The starting design is an 83-residue minibinder of three helices. It sits on serine/threonine phosphatase Stp from Actinomyces, or possibly on one domain of that protein. These are computer predictions, poses and rankings alike, read from a model's score for the interface; nothing here is measured.

Target sequence: MTDAAWAGVAHRAGGQAQDDAAQGADQMAGEYPGAMTHPTVVGAATDVGRLRTVNEDGCIAISPVFIVVDGMGGHAAGQAASRAAIEALHSLVGVPITSIDQVVDAVAAAQAAIVSIPSHAAFLPGATVAGAVIAELPDPDPLQPPQSTWLVFNIGDARVYLLRYNILSQITRDHSQVQVLIDSGELTAQQARRDPRRNVVTRALGGGIADTAIPDLYTLAVEPGDRLLVCSDGLSDELDDEALATILAAGFPAQRTAELLVAASLEEGGHDNTTALVVDVPLPEHR
Starting binder: MSAEEELERFLVRLFKNLSPKVIIVFLKHLGEAAESPQAKAFYRRYGTTPKEFLEKLEKFAKKHPGNKEKYQEAIEVFKKVLK

This is the structural model for those sequences.
């Protein structure tokens, strides 16, 4: 009962994955068992959607690394960007994550990889990224062991949510024009969902957007029972937070939950490429 | 709280928070893979079986008559999938 066979080297963990060749998504998967104090179970699903012909999303779902990249700049440009970003971000896989700088450096490498793709006015490879890793960060008290920490990051409007204590919270802050308007008080979150500017990002990797490639970063202690969602905007554009929370809290395992989220997005319109990673930190056994 | 009470609260949230189209997807997904370990875990969590769950859905829909049009297609899809 694991979801890891396609999502990672999983060592025969047996999870089912979407057929990325048929859906066009670029995914990397595997599990790196020696690096974690909190085992995880990951589910992943991706779909090109009902209107697009190419899936420009990419992901890494190899515990303890969970990243979604949403490629942009036109079909071929978006795929090139997402593949370049995923390849660069793969440097986080298979090594212990013990500092924030490892994530910052990997994101900088993703930016450099995208910027090095030949571009012109009609071909501007770009991408948004949202991700989480379980890092073992040093405790301020050197006598304490390192703390298992969700190290969450983003550039753009892909998102990371946390379901904890049966409450869904968005951890990341969107880099979008409507988020600026929400922050200023000009729009409510509900109004922003309908605003014609809702898909305008203010930061991205590449894409001709002026950006520093330094991601927003968030840390919080890992707790048993946590459920994370890492998703592209194709999911969150179709399903509001109440719908997301209802599906996430329904009691299905991570892989089935990811599949249901993507299927639900398709039923709401499927206007864009849609990717969902659902990550569980299991409760400890009763002993 | 009992498994039956937990299921009732789940159904309230399901029908409140999801569109009819999404409820159809949810129920179809739950029924098509009824023998999967994942679906068995769902039914076990609520102390029910696919057939009993259908009966509870039908009872829930009658108890909440303002929702008849919203839920009838979803329940029929689930019933069909169980055959």
């Amino acid at each position: 009962m694991t979801d890891a066979a396609w999502a990672g080297v999983a060592h025969r963990a047996g999870g089912q994955a979407q057929d990325d060749a048929a859906q066009g998504a670029d995914q990397m998967a595997g599990e790196y068992p020696g690096a974690m104090t909190h085992p995880t179970v990951v589910g992943a699903a991706t779909d090109v959607g009902r209107l697009r012909t190419v899936n420009e999303d990419g992901c890494i779902a190899i515990s303890p690394v969970f990243i979604v990249v949403d490629g942009m700049g036109g079909h071929a440009a978006g795929q090139a960007a997402s593949r370049a970003a995923i390849e660069a971000l793969h440097s986080l896989v298979g090594v212990p994550i013990t500092s924030i700088d490892q994530v910052v450096d990997a994101v900088a490498a993703a930016q450099a990889a995208i910027v090095s793709i030949p571009s012109h006015a009609a071909f501007l490879p770009g991408a948004t990224v949202a991700g989480a890793v379980i890092a073992e960060l040093p405790d301020p008290d050197p006598l304490q062991p390192p703390q298992s920490t969700w190290l969450v990051f983003n550039i753009g409007d892909a998102r990371v949510y946390l379901l904890r204590y049966n409450i869904l919270s968005q951890i990341t802050r969107d880099h979008s024009q409507v988020q600026v308007l929400i922050d200023s008080g000009e729009l409510t979150a509900q109004q922003a969902r309908r605003d014609p500017r809702r898909n305008v990002v203010t930061r991205a990797l590449g894409g001709g957007i002026a950006d520093t490639a330094i991601p927003d970063l968030y840390t919080l202690a890992v707790e048993p029972g946590d459920r994370l969602l890492v998703c592209s905007d194709g999911l969150s554009d179709e399903l509001d937070d109440e719908a997301l929370a209802t599906i996430l809290a329904a009691g299905f395992p991570a892989q089935r939950t990811a599949e249901l989220l993507v299927a639900a997005s398709l039923e709401e319109g499927g206007h864009d490429n849609t990717t969902a990673l659902v990550v569980d930190v299991p409760l400890p056994e009763h002993r | 709280m009992s498994a039956e009470e937990e299921l009732e609260r789940f159904l309230v949230r399901l029908f409140k928070n999801l569109s009819p189209k999404v409820i159809i997807v949810f129920l179809k997904h739950l029924g098509e893979a009824a023998e999967s370990p994942q679906a068995k875990a769902f039914y076990r969590r609520y102390g029910t079986t696919p057939k009993e769950f259908l009966e509870k859905l039908e009872k829930f829909a009658k108890k909440h008559p303002g929702n008849k049009e919203k839920y009838q297609e979803a329940i029929e899809v689930f019933k069909k999938v169980l055959k």

The binder lies over two target helices, one running through Glu242 to Ala250 and the other through Arg256 to Glu268, and over the Gly251-Phe252-Pro253 loop between them. Its first helix and the following loop meet the first target helix. Its second helix crosses the nonpolar middle, where Phe26 lies against Ala250, Phe252 and Leu260. Its third helix covers the loop and Arg256. Acidic target residues, Glu242, Glu267 and Glu268, line one side.

The first step is Leu18Phe + Lys21Leu. Binder Leu18, in the loop after helix 1, nestles against target Ala243, Thr246 and Ile247; Lys21, early in helix 2, makes slight contact with Glu267. With this pair, the binder likely ranks far below the running best, which stays the starting design. The variant's pose is too uncertain to read contacts from. Losing a positive charge beside Glu267 may contribute, but the two replacements are not separated.

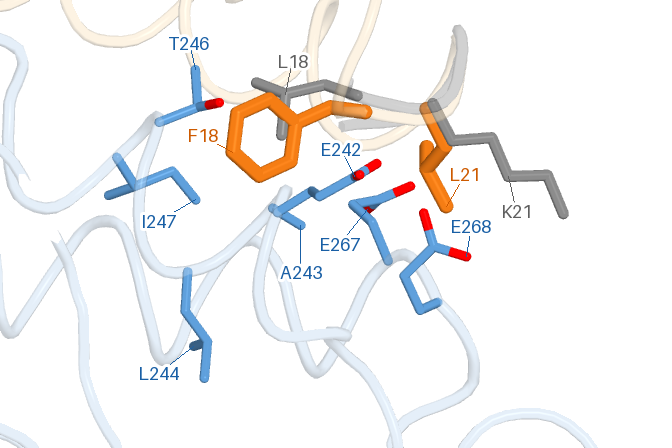
Leu18Phe + Lys21Leu laid onto the earlier pose, with old side chains gray, new ones orange and target residues, including Thr246, Ile247 and Glu267, blue. Each close-up shows one of several predicted models, with close polar atoms joined by dashes; the text counts only contacts that most of the models share.

Next comes Gln38Glu, in helix 3, where the glutamine rests on target Pro253 and Arg256. The complex between the target and the Gln38Glu variant is predicted to bind more tightly than the running best, so the replacement is carried forward. Glu38 keeps Pro253 but shows no firm contact with Arg256 in this pose. Attraction between opposite charges is still the likeliest reason.

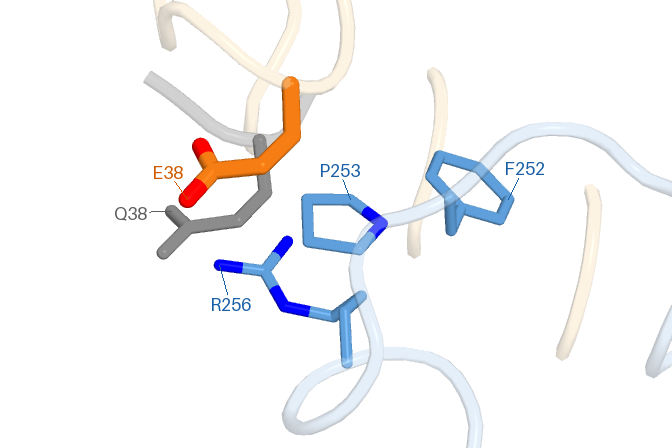
Gln38Glu beside target Phe252, Pro253 and Arg256.

Ala39Phe + Arg45Lys stays in helix 3. Ala39 has no steady target contact, and Arg45 only grazes Ala249, Ala250 and Gly251. For the binder carrying both, the association with the target is predicted to be favored over the running best, and both are kept. Phe39 now covers Phe252, Pro253 and Arg256, Lys45 hydrogen-bonds to the backbone of Ala249, and Phe42 gains Ala250. The added nonpolar surface at 39 plausibly helps, though the pair shares the credit.

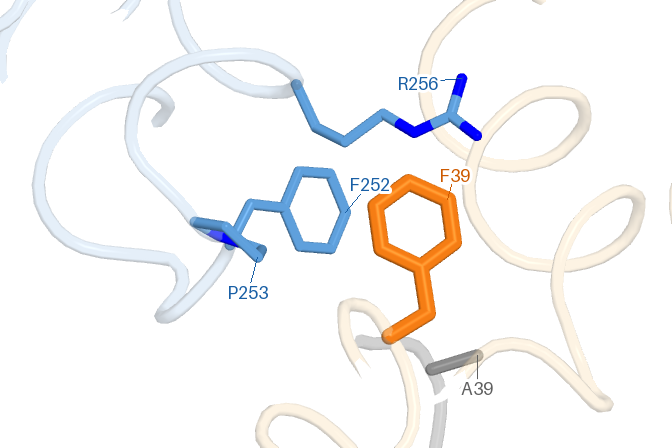
Ala39Phe against target Phe252, Pro253 and Arg256.

Phe10Trp + Ser19Ala follows. Phe10, in helix 1, sits against target Ala250; Ser19, in the loop, hydrogen-bonds to Glu268. Once both are made, the binder is expected to grip the target more loosely than the running best does, and neither is kept. Trp10 still meets Ala250, while Ala19 has only a faint touch on Glu268. Lys21 gains Glu267 and Phe26 gains Ile247, but Phe42 loses Ala250. The missing hydrogen bond is a likely cost, though not an isolated one.

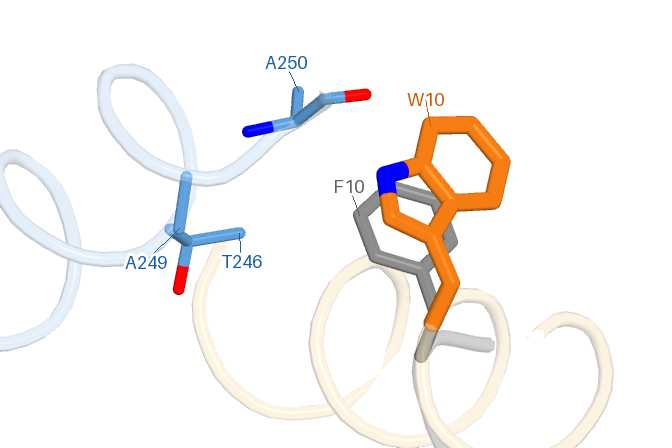
Phe10Trp near target Thr246, Ala249 and Ala250.

Phe26Thr tests the middle of helix 2, where the phenylalanine touches target Ala250, Phe252 and Leu260. Relative to the running best, Phe26Thr is predicted to make the binder an equivalent binder of the target; the phenylalanine stays. Thr26 keeps Phe252 and Leu260 and gives up Ala250. The contacts do not explain why so much lost aromatic surface costs so little.

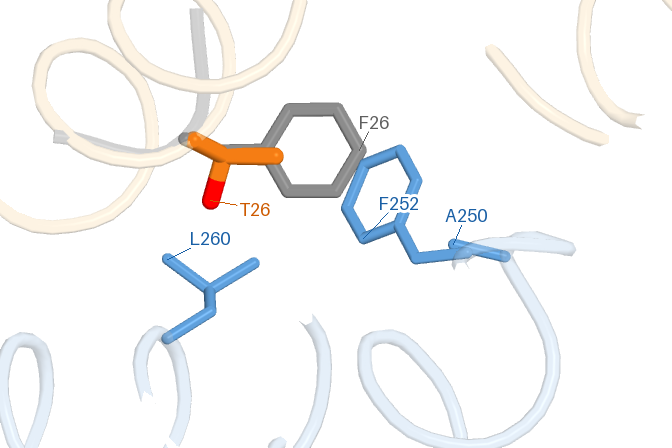
Phe26Thr facing target Ala250, Phe252 and Leu260.

Lys21Arg + Val22Ala changes two neighbors in helix 2. Lys21 lightly touches target Glu267, and Val22 packs between Ala264 and Glu268. With this pair, the binder likely ranks below the running best, which is unchanged. Arg21 retains the light touch, but Ala22 makes only marginal contact with its old partners. Leu14 gains Thr246 and Val25 gains Ala263. The smaller side chain at 22 probably leaves surface uncovered, although Lys21Arg may share the blame.

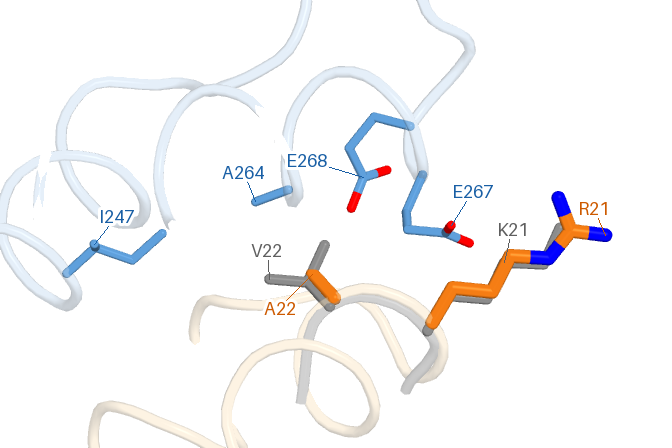
Val22Ala and Lys21Arg near target Ile247, Ala264, Glu267 and Glu268.

Arg13Ala removes a long, charged side chain from helix 1, where it just reaches target Thr246. The complex between the target and the Arg13Ala variant is predicted to bind as tightly as the running best, and Arg13 is retained. Ala13 has the same faint contact, which suggests that the arginine's length and charge contribute little here.

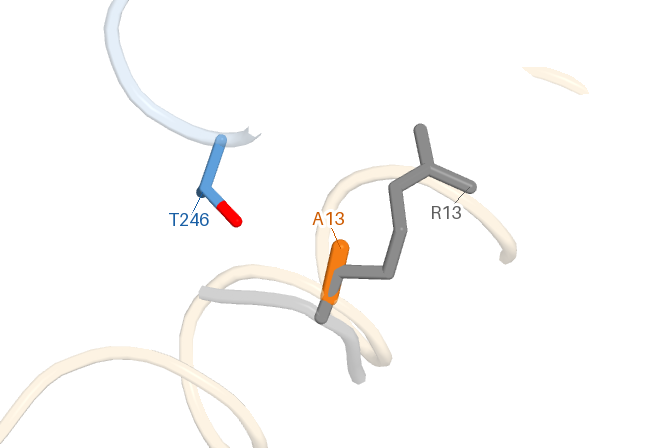
Arg13Ala beside target Thr246.

Lys21Val + Leu30Val returns to helix 2. Lys21 still touches target Glu267 lightly, while Leu30 packs against Phe252. For the binder carrying both, the association with the target is predicted to be disfavored relative to the running best, and both are dropped. Val21 rests on Glu267 and Val30 keeps Phe252, yet Glu38 loses Pro253 and Phe39 loses Phe252. An uncharged side chain suits an acidic neighbor poorly, a plausible but unseparated reason.

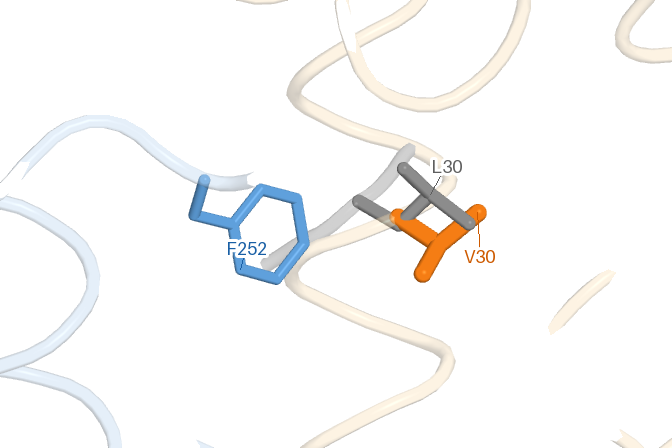
Leu30Val against target Phe252.

Leu30Ala + Phe42Ala trims two nonpolar side chains. Leu30 lies on target Phe252; Phe42, in helix 3, lies on Ala250 and Phe252. Once both are made, the binder is expected to grip the target about as tightly as the running best does, and the original residues remain. Ala30 keeps Phe252, and Ala42 touches Gly251 and Phe252. These surviving contacts may soften the loss of bulk, but they do not fully account for the tie.

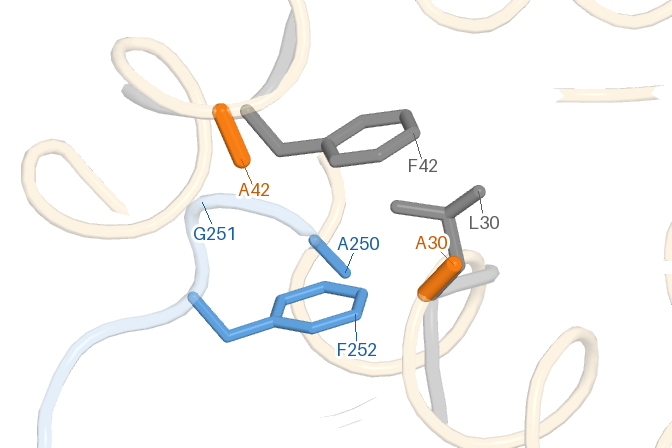
Phe42Ala and Leu30Ala around target Ala250, Gly251 and Phe252.

Phe10Leu + His29Phe pairs helix 1 with helix 2. Phe10 sits on target Ala250, and His29 packs against Leu260. Relative to the running best, the pair is predicted to make the binder a better binder of the target, and both are carried forward. Leu10 keeps Ala250, Phe29 spans Glu259, Leu260 and Ala263, and Tyr46 gains a hydrogen bond to the backbone of Ala250. A nonpolar ring probably suits Leu260 and Ala263 better than histidine, though Phe10Leu may also contribute.

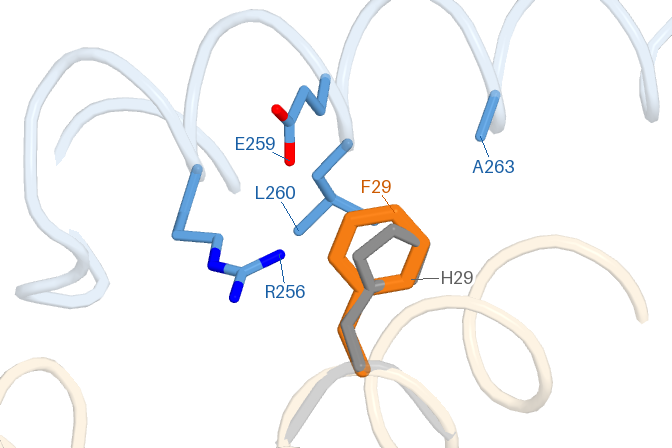
His29Phe among target Arg256, Glu259, Leu260 and Ala263.

Arg13Asn revisits helix 1; in the current pose, Arg13 packs against target Thr246. With Arg13Asn, the binder likely ranks alongside the running best, and the arginine stays. Asn13 only brushes Thr246. As with alanine here, a shorter, uncharged side chain carries no clear cost.

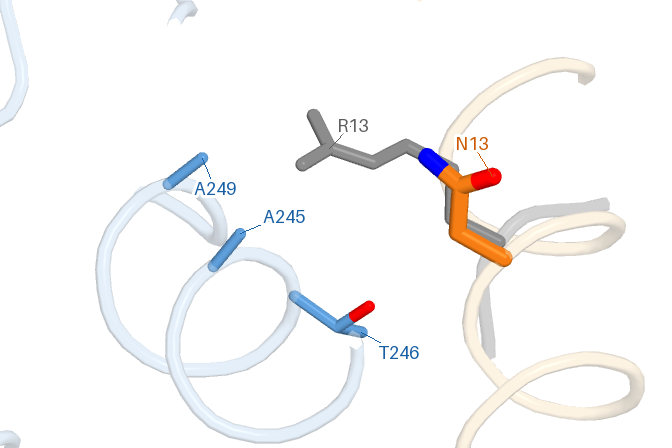
Arg13Asn near target Ala245, Thr246 and Ala249.

Phe26Val + Glu38Gln changes helices 2 and 3 together. Phe26 covers target Ala250, Phe252 and Leu260, and Glu38 packs against Pro253. The complex between the target and this double variant is predicted to bind less tightly than the running best, so both are set aside. Val26 keeps only Leu260, and Gln38 makes weak contact with Pro253 and Arg256, while Phe29 gains Arg256. Losing the negative charge near Arg256 fits the earlier gain from Gln38Glu, but the valine may matter too.

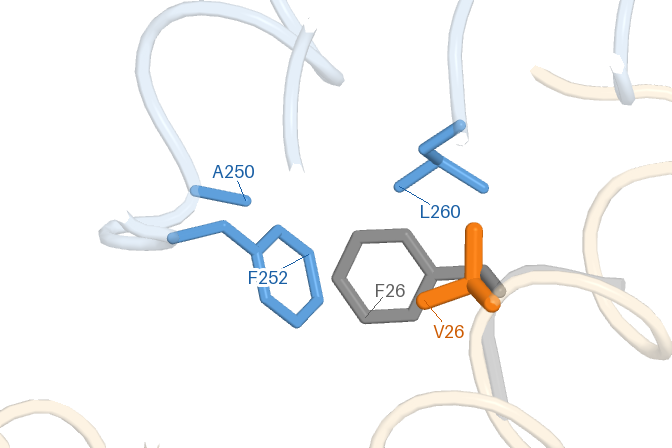
Phe26Val beside target Ala250, Phe252 and Leu260.

Leu30Ile + Lys45Met is next. Leu30 packs on target Phe252 and Lys45 on Gly251. For the binder carrying both, the association with the target is predicted to be on par with the running best, and neither is adopted. Ile30 and Met45 keep those same partners, although Phe29 loses Ala263. Similar nonpolar bulk at 30 and preserved contact at 45 fit the tie.

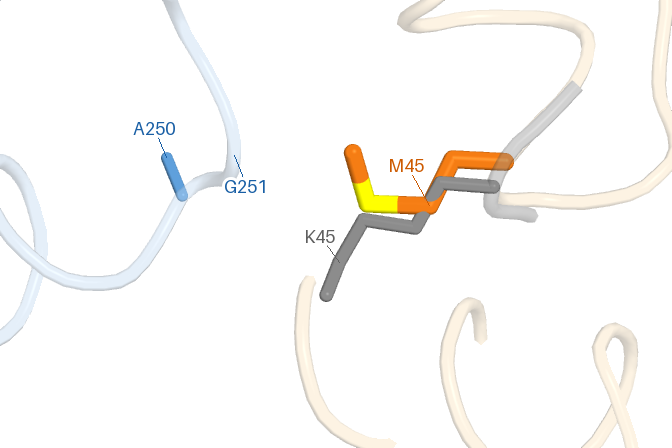
Lys45Met near target Ala250 and Gly251.

Val12Thr + Leu27Phe alters helices 1 and 2 at positions with no steady target contact. Once both are made, the binder is expected to grip the target more tightly than the running best does, and both are carried forward. Neither new side chain gains a steady contact, so the interface does not explain the improvement; any effect may be indirect.

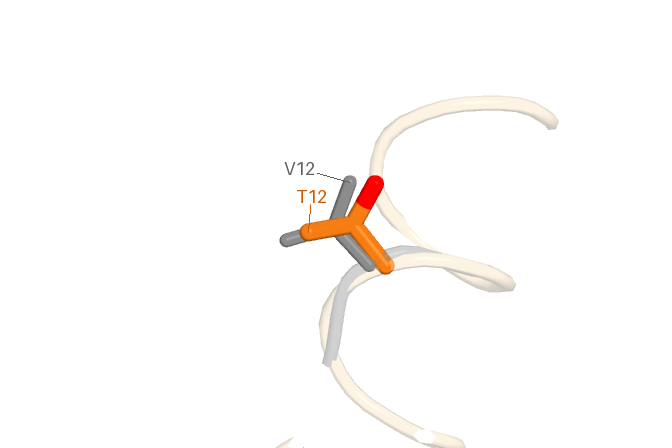
Val12Thr, with no target residue close enough to be drawn.

This last variant is the overall best, predicted to rank far above the starting design. It carries Phe10Leu, Val12Thr, Leu27Phe, His29Phe, Gln38Glu, Ala39Phe and Arg45Lys. In its pose, Glu38 forms a salt bridge with target Arg256.

Final binder: MSAEEELERLLTRLFKNLSPKVIIVFFKFLGEAAESPEFKAFYRKYGTTPKEFLEKLEKFAKKHPGNKEKYQEAIEVFKKVLK

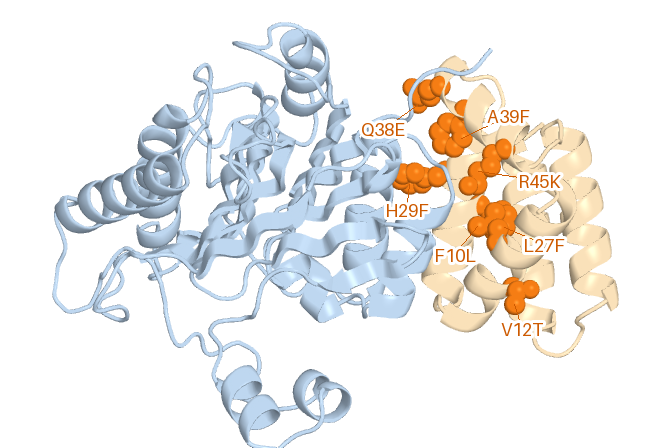
The whole final complex, target pale blue and binder pale orange, with side chains that differ from the start as orange spheres.

For this target, the predictions favor a nonpolar core with matched charges at its edges. Position 38 wants a negative charge facing Arg256, the best-supported lesson. Phenylalanines at 29 and 39 suit Leu260 and the Phe252-Pro253 loop, though each arrived with a partner. Leu18 and Val22 fill the surface near Ala243, Thr246, Ile247 and Ala264, and Ser19 offers a hydrogen bond to Glu268; changes there are best avoided, with the caution that each was tested in a pair. Lys21 is also worth keeping near Glu267, since every pair that replaced it was predicted to do worse. Positions 13 and 30 are more forgiving: 13 tolerates small side chains, and 30 accepts alanine or isoleucine in pairs that held level. Phe26 tolerates threonine alone, so its broad contact should not be mistaken for proof of importance.